# Side-chain swaps in a minibinder against a DUF2442 protein

The surface covered by the binder lay across several strands and the C-terminal helix of a DUF2442 domain-containing protein from *Rhodoplanes serenus*. It combined an exposed hydrophobic patch with a border of charged side chains. All binding labels here derive from assessing interfaces in predicted structures, so neither structures nor outcomes were measured.

Target sequence: MTAGTLHIVAAEPVLHGVLKLTWDDGYEGIVDLRGIMAHGDIFTPLRDPASFKTVHVSPFGHSIYWGEEGDETVDFGCDRLRDLAEQQAALLARAS

Starting minibinder, 65 residues: SLEQYLRLVERVDDPIIIIQALVAIKSLAPIGDEEAVRRIENRLQDFPPDVRRFARKIIREIRGQ

Initially, binder helix 2 lay against the target's strand residues Val14, Leu15, Val18 and Ile30 and reached its helical Arg34 and Leu92. Helix 1 met the target's Leu92 and Ser96. From helix 4, Phe54 rested on target Val14 and Lys20, while binder Lys26 and Lys57 formed salt bridges with target Glu28 and Glu12, respectively.

Each candidate was made from the current lead, the best design up to that point, and compared with it. Swaps always refer to binder residues.

## 1. Ala21Tyr and Val51Trp

Ala21Tyr with Val51Trp was predicted to impair binding severely. Ala21 in helix 2 had only grazed target Leu92, as had Val51 in helix 4 at target Leu15. The candidate yielded no reliable complex. Large rings may have crowded the interface or the binder's own helices, although neither swap was tested alone.

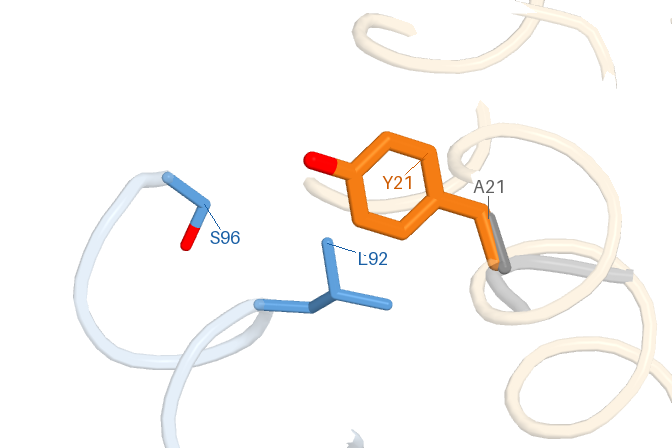
Ala21Tyr beside target Leu92 and Ser96, with the old side chain gray, the new one orange and target residues blue. Throughout, dashed lines are the polar contacts of just the one model drawn; some don't hold up in repeat predictions, and the text doesn't count them.

## 2. Gln20Asn and Phe54Val

Predicted binding was far weaker with Gln20Asn and Phe54Val. Gln20 had lain against target Ile30 and Leu92, and Phe54 against target Val14 and Lys20. Both replacements were shorter and might have left these surfaces uncovered, but the binder could not be placed with confidence.

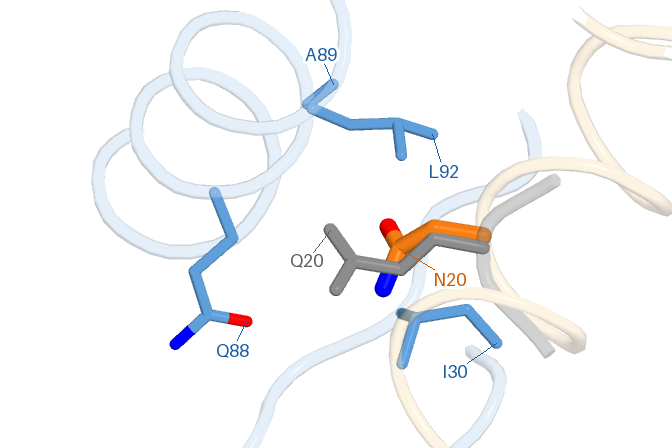
Gln20Asn with target Ile30, Gln88, Ala89 and Leu92.

## 3. Gln20Ile and Phe54Leu

The candidate carrying Gln20Ile and Phe54Leu underperformed badly in silico. Its position on the target was again uncertain. Both new side chains were hydrophobic, like much of the surface beneath them, which suggested that shape or reach also mattered at one site or both.

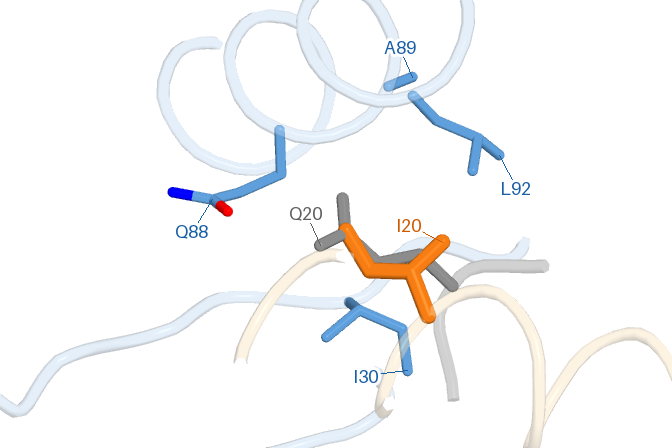
Gln20Ile near target Ile30, Gln88, Ala89 and Leu92.

## 4. Asp50Tyr

Asp50Tyr alone made predicted binding much weaker. Asp50 in helix 4 had sat against target Leu15, and no dependable arrangement emerged with tyrosine. A ring might seem the better partner for leucine, but it may not have fitted there, or the acidic group may have served a role that the contacts did not reveal.

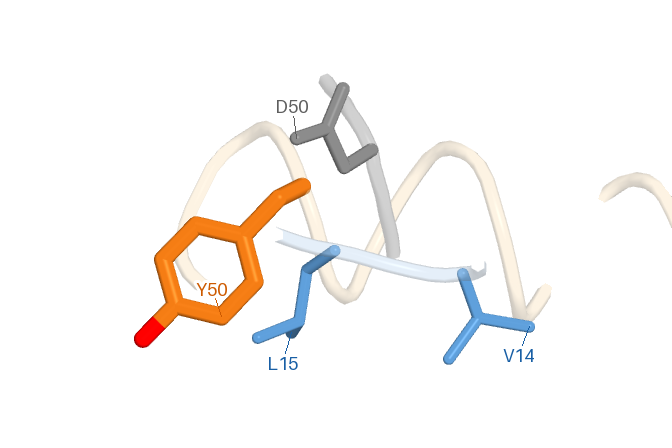
Asp50Tyr next to target Val14 and Leu15.

## 5. Pro15Thr and Ala24Glu

Pro15Thr and Ala24Glu, both in helix 2, left predicted binding about the same. Threonine settled against target Leu15, which proline had merely brushed. Glu24 just reached target Leu92, whereas alanine had lacked a consistent partner. These small additions brought no evident benefit, and the starting design remained the current lead.

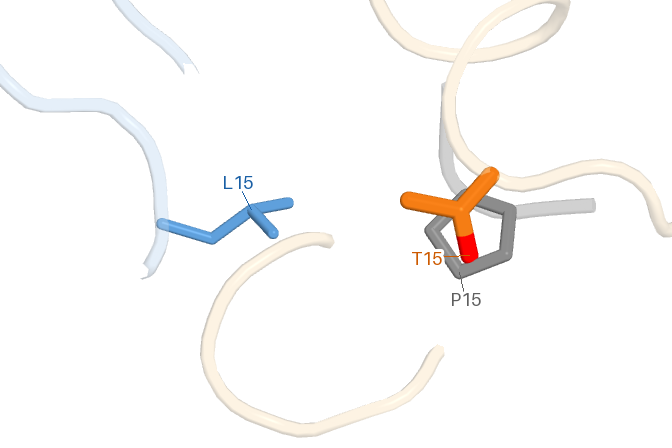
Pro15Thr beside target Leu15.

## 6. Ile16Val and Pro30Arg

Together, Ile16Val and Pro30Arg were predicted to improve binding. Ile16 had contacted target Val18 and Arg34, while the smaller valine lay against target Asp32. Binder Gln20 also lost touch with target Leu92. Binder position 30, in a loop, made no lasting target contact before or after. A shorter side chain may have let helix 2 settle differently, but the contacts did not separate this from an indirect effect of the loop. Both swaps entered the current lead.

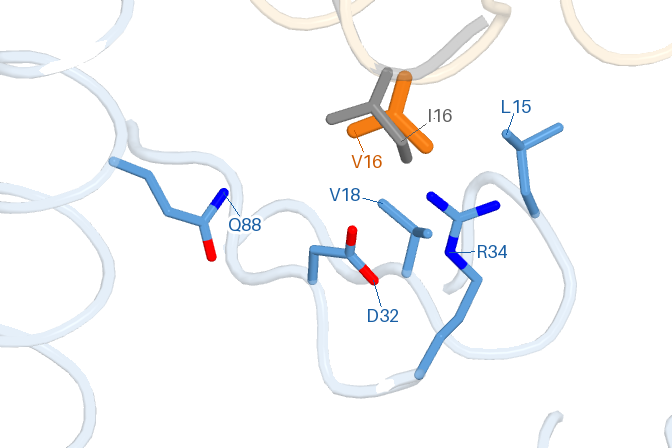
Ile16Val among target Leu15, Val18, Asp32, Arg34 and Gln88.

## 7. Ile19Thr and Glu61Arg

With Ile19Thr and Glu61Arg, predicted binding became far weaker. Ile19 had covered target Val14, Leu15 and Ile30, and Glu61 had been near the similarly charged target Glu28. No trustworthy complex was obtained. Threonine may have brought a hydroxyl onto a hydrophobic patch, or arginine, though complementary to Glu28, may have been repelled by target Lys20.

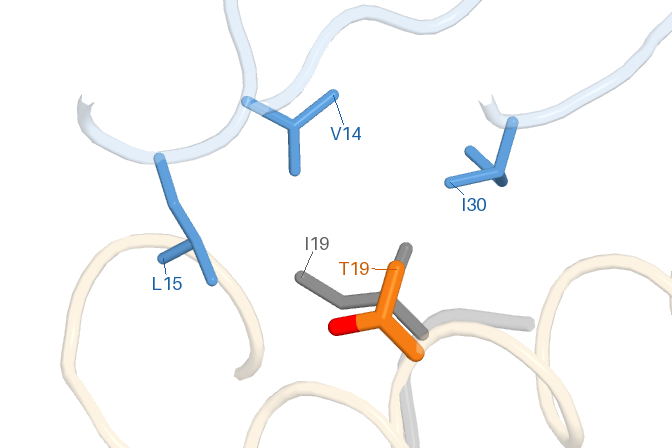
Ile19Thr laid onto the earlier design's pose, with target Val14, Leu15 and Ile30.

## 8. Ser27Arg

Ser27Arg neither outperformed nor underperformed the current lead in silico. Ser27 in helix 2 had made no regular contact, and arginine only skimmed target Tyr27 and Glu28. Opposite charges came close without forming a salt bridge, which may explain why the swap added nothing. It was not retained.

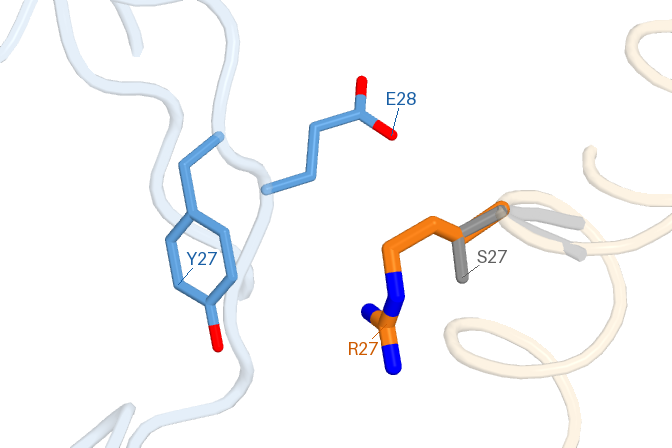
Ser27Arg near target Tyr27 and Glu28.

## 9. Gln4Phe and Gln20His

Predicted binding was essentially unchanged by Gln4Phe and Gln20His. Position 4 in helix 1 met target Ser96 with either side chain. In the current lead, Gln20 contacted target Ile30 and Gln88 and hydrogen-bonded to the Gln88 backbone. Histidine kept the packing and reached target Leu92 but lacked that bond, perhaps an even trade. Neither swap was kept.

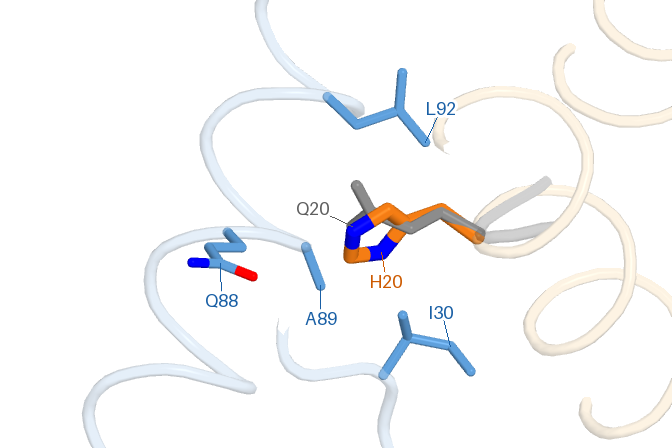
Gln20His with target Ile30, Gln88, Ala89 and Leu92.

## 10. Lys57His

Lys57His was predicted to impair binding. Lys57 in helix 4 had formed a salt bridge with target Glu12, despite lying near the positive target Lys20. Histidine, shorter and largely uncharged, lost the bridge and only grazed Lys20. The attraction to Glu12 therefore appeared to outweigh the neighbouring repulsion.

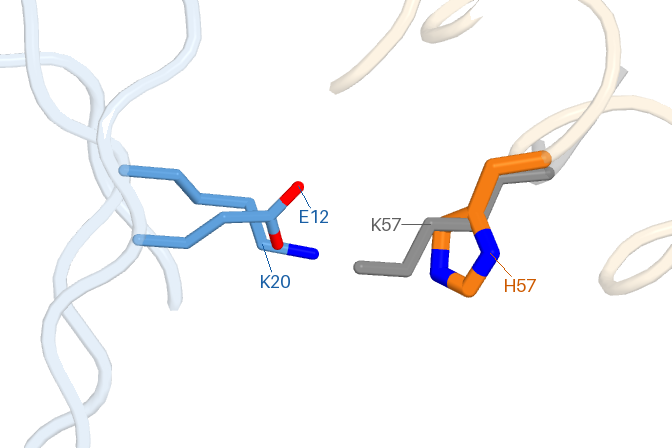
Lys57His with target Glu12 and Lys20.

## 11. Val16Glu and Gln20Val

Combining Val16Glu with Gln20Val gave much weaker predicted binding. The binder's placement became unreliable, so only the old contacts offered clues. Glutamate would have put a negative charge beside target Asp32, where Val16 had rested. Valine at position 20 could not have reproduced glutamine's hydrogen bond to the target Gln88 backbone. Either could have contributed.

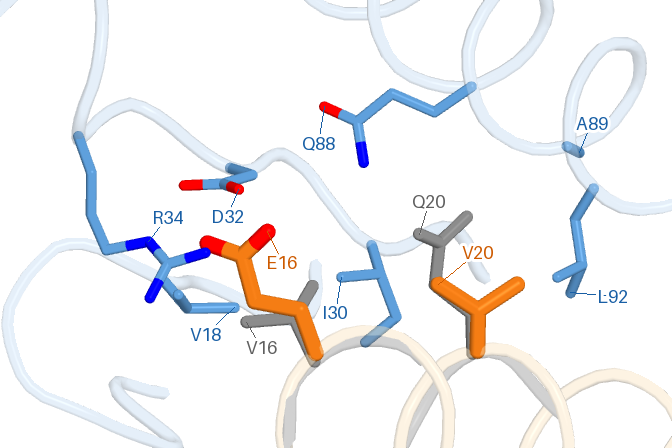
Val16Glu and Gln20Val laid onto the earlier design's pose, near target Val18, Ile30, Asp32, Arg34, Gln88 and Leu92.

## 12. Val16Arg and Ile17Arg

Val16Arg with Ile17Arg underperformed by a wide margin in silico. Val16 had adjoined target Asp32, and Ile17 had lightly touched target Leu92. No credible binding geometry was found. Although arginine might have paired with Asp32, these long, charged side chains probably suited poorly a region that also held target Val18, Arg34 and Leu92.

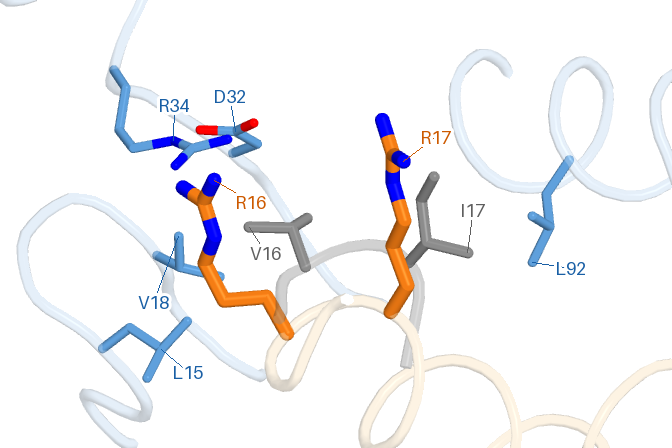
Val16Arg and Ile17Arg laid onto the earlier design's pose, with target Leu15, Val18, Asp32, Arg34 and Leu92.

## 13. Gln4Asn and Phe54His

Predicted binding was weaker after Gln4Asn and Phe54His. Asn4 preserved the contact with target Ser96. His54, however, scarcely reached target Val14 and no longer lay against target Lys20, although binder Pro15 gained contact with target Leu15. The smaller, more polar ring was the likelier cause, but it was not tested separately.

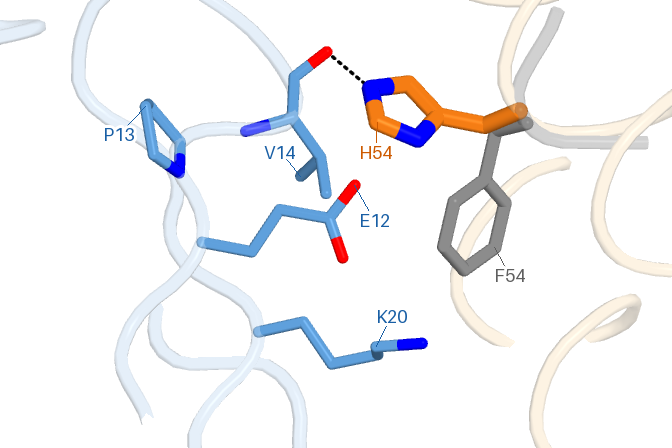
Phe54His near target Glu12, Pro13, Val14 and Lys20.

## 14. Gln4Asp

Gln4Asp made no appreciable difference to predicted binding. Aspartate met target Ser96 as glutamine, phenylalanine and asparagine had, suggesting that this position at the edge of the interface was undemanding. The current lead kept Gln4.

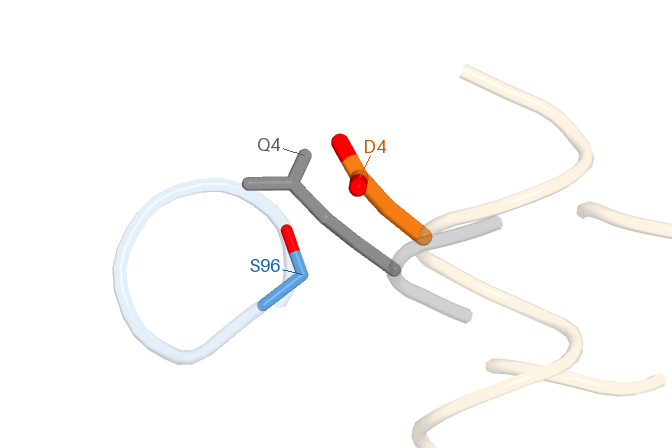
Gln4Asp beside target Ser96.

## 15. Ile19Ala and Ile31Leu

The candidate with Ile19Ala and Ile31Leu outperformed the current lead in silico. Alanine kept the contact with target Ile30 but gave up those with Val14 and Leu15. Meanwhile, binder Pro15 came to rest on target Leu15, and binder Val23 on target Lys20. Loop position 31 of the binder had no persistent target partner in either design. Removing bulk may have let helix 2 sit closer without adding a polar group, though a contribution from Leu31 could not be excluded. Both swaps were carried forward.

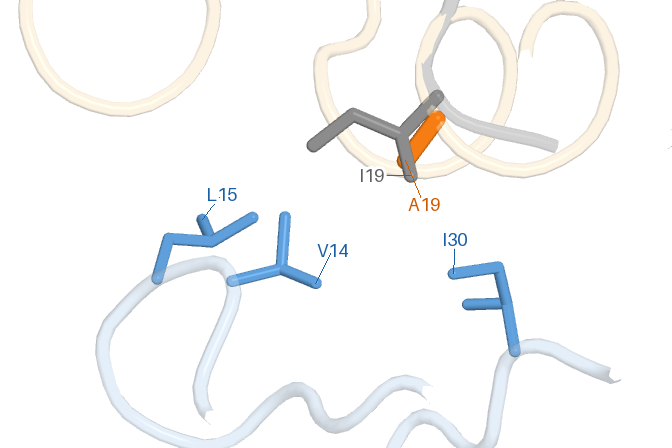
Ile19Ala facing target Val14, Leu15 and Ile30.

## 16. Val16Phe

On its own, Val16Phe was predicted to impair binding greatly. Valine had met target Asp32, whereas the ring spread across target Val18, Ile30, Val31, Asp32 and Gln88. Binder Gln20 gained target Leu92 and Phe54 gained target Ile30, while Val23 lost target Lys20. Broader contact thus did not mean a better fit. The ring may have wedged helix 2 out of position or shielded Asp32 from water.

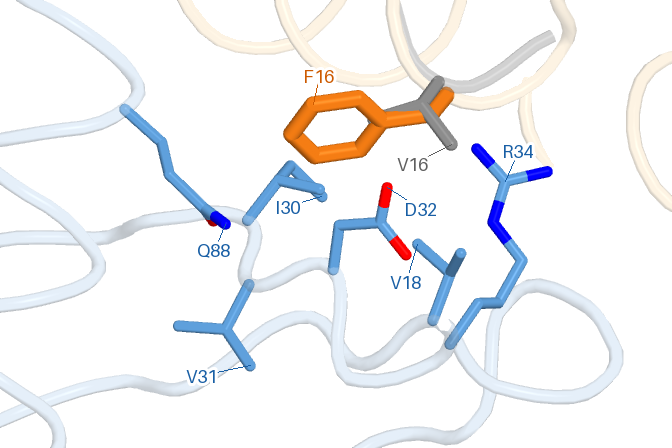
Val16Phe among target Val18, Ile30, Val31, Asp32, Arg34 and Gln88.

## 17. Gln20Phe

Gln20Phe produced stronger predicted binding. Glutamine had contacted target Ile30 and hydrogen-bonded to the Gln88 backbone. Phenylalanine gave up that bond but spanned target Ile30, Gln88, Ala89 and Leu92, linking the strand to the C-terminal helix. Binder Val16 gained target Val18 and Arg34, and Phe54 gained target Ile30, while Tyr5 lost target Leu92 and Ala19 lost Ile30. A broad nonpolar ring apparently filled this largely hydrophobic site well, and the candidate became the current lead.

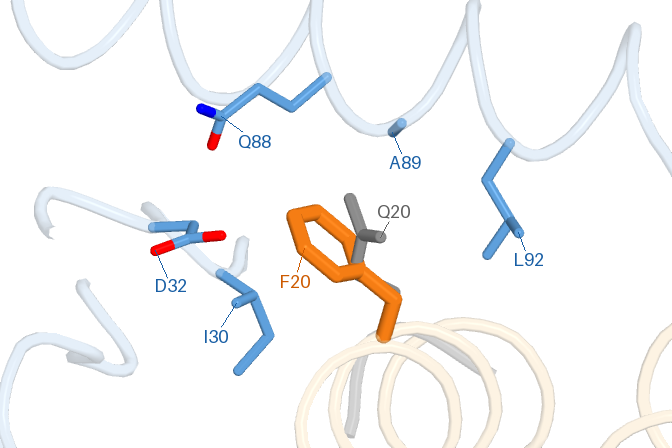
Gln20Phe with target Ile30, Asp32, Gln88, Ala89 and Leu92.

## 18. Phe20Leu and Phe54Leu

Phe20Leu with Phe54Leu left predicted binding far weaker. Leu20 retained target Ile30, Gln88 and Leu92 but not Ala89, and Leu54 retained target Lys20 but not Val14 or Ile30. Binder Leu8 lost target Ser96, and Val16 lost target Val18 and Arg34, although Tyr5 and Ala19 recovered their earlier contacts. Leucine seemed to cover too little surface, but the cost could not be divided between the two sites.

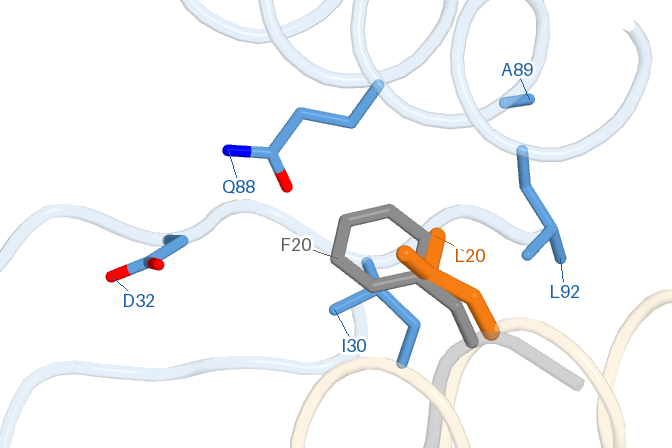
Phe20Leu near target Ile30, Asp32, Gln88, Ala89 and Leu92.

## The final design and what the target favored

Candidate 17 was the best overall, carrying Ile16Val, Ile19Ala, Gln20Phe, Pro30Arg and Ile31Leu. Its predicted binding was far stronger than that of the starting design, and its interface was modelled with confidence.

Final sequence: SLEQYLRLVERVDDPVIIAFALVAIKSLARLGDEEAVRRIENRLQDFPPDVRRFARKIIREIRGQ

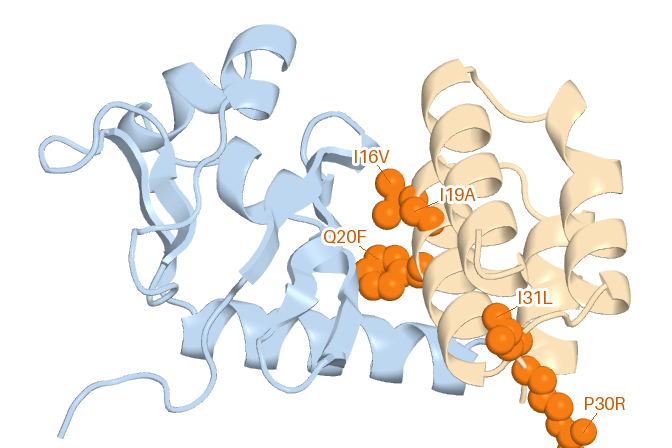
The whole final complex, with the target pale blue, the binder pale orange and side chains that differ from the start as orange spheres.

The predictions favored phenylalanine at binder position 20, between target Ile30 and the helix bearing Ala89 and Leu92. They also favored keeping Phe54 over target Val14, Lys20 and Ile30. Every candidate that replaced it underperformed, although each carried another swap. Small nonpolar residues at binder positions 16 and 19 accompanied predicted gains, in both cases alongside a loop swap.

Around this centre, binder Pro15 covered target Leu15, Leu8 and Ile17 met target Leu92, and Val23 lay against target Lys20, Glu28 and Ile30. At the charged border, the predictions favored a long, positive side chain at binder position 57 to pair with target Glu12. Binder Lys26 and Glu61 formed salt bridges with target Glu28 and Lys20, respectively, though neither was tested alone. The swaps tried at binder positions 4, 15, 24 and 27 offered no evident advantage.

The changes most clearly disfavored were an aromatic ring at binder position 16 or 50 and the loss of the charge at 57. Evidence from paired swaps also argued against charge at 16 and 17, large rings at 21 and 51, threonine at 19 together with arginine at 61, and smaller side chains in place of Phe20 and Phe54.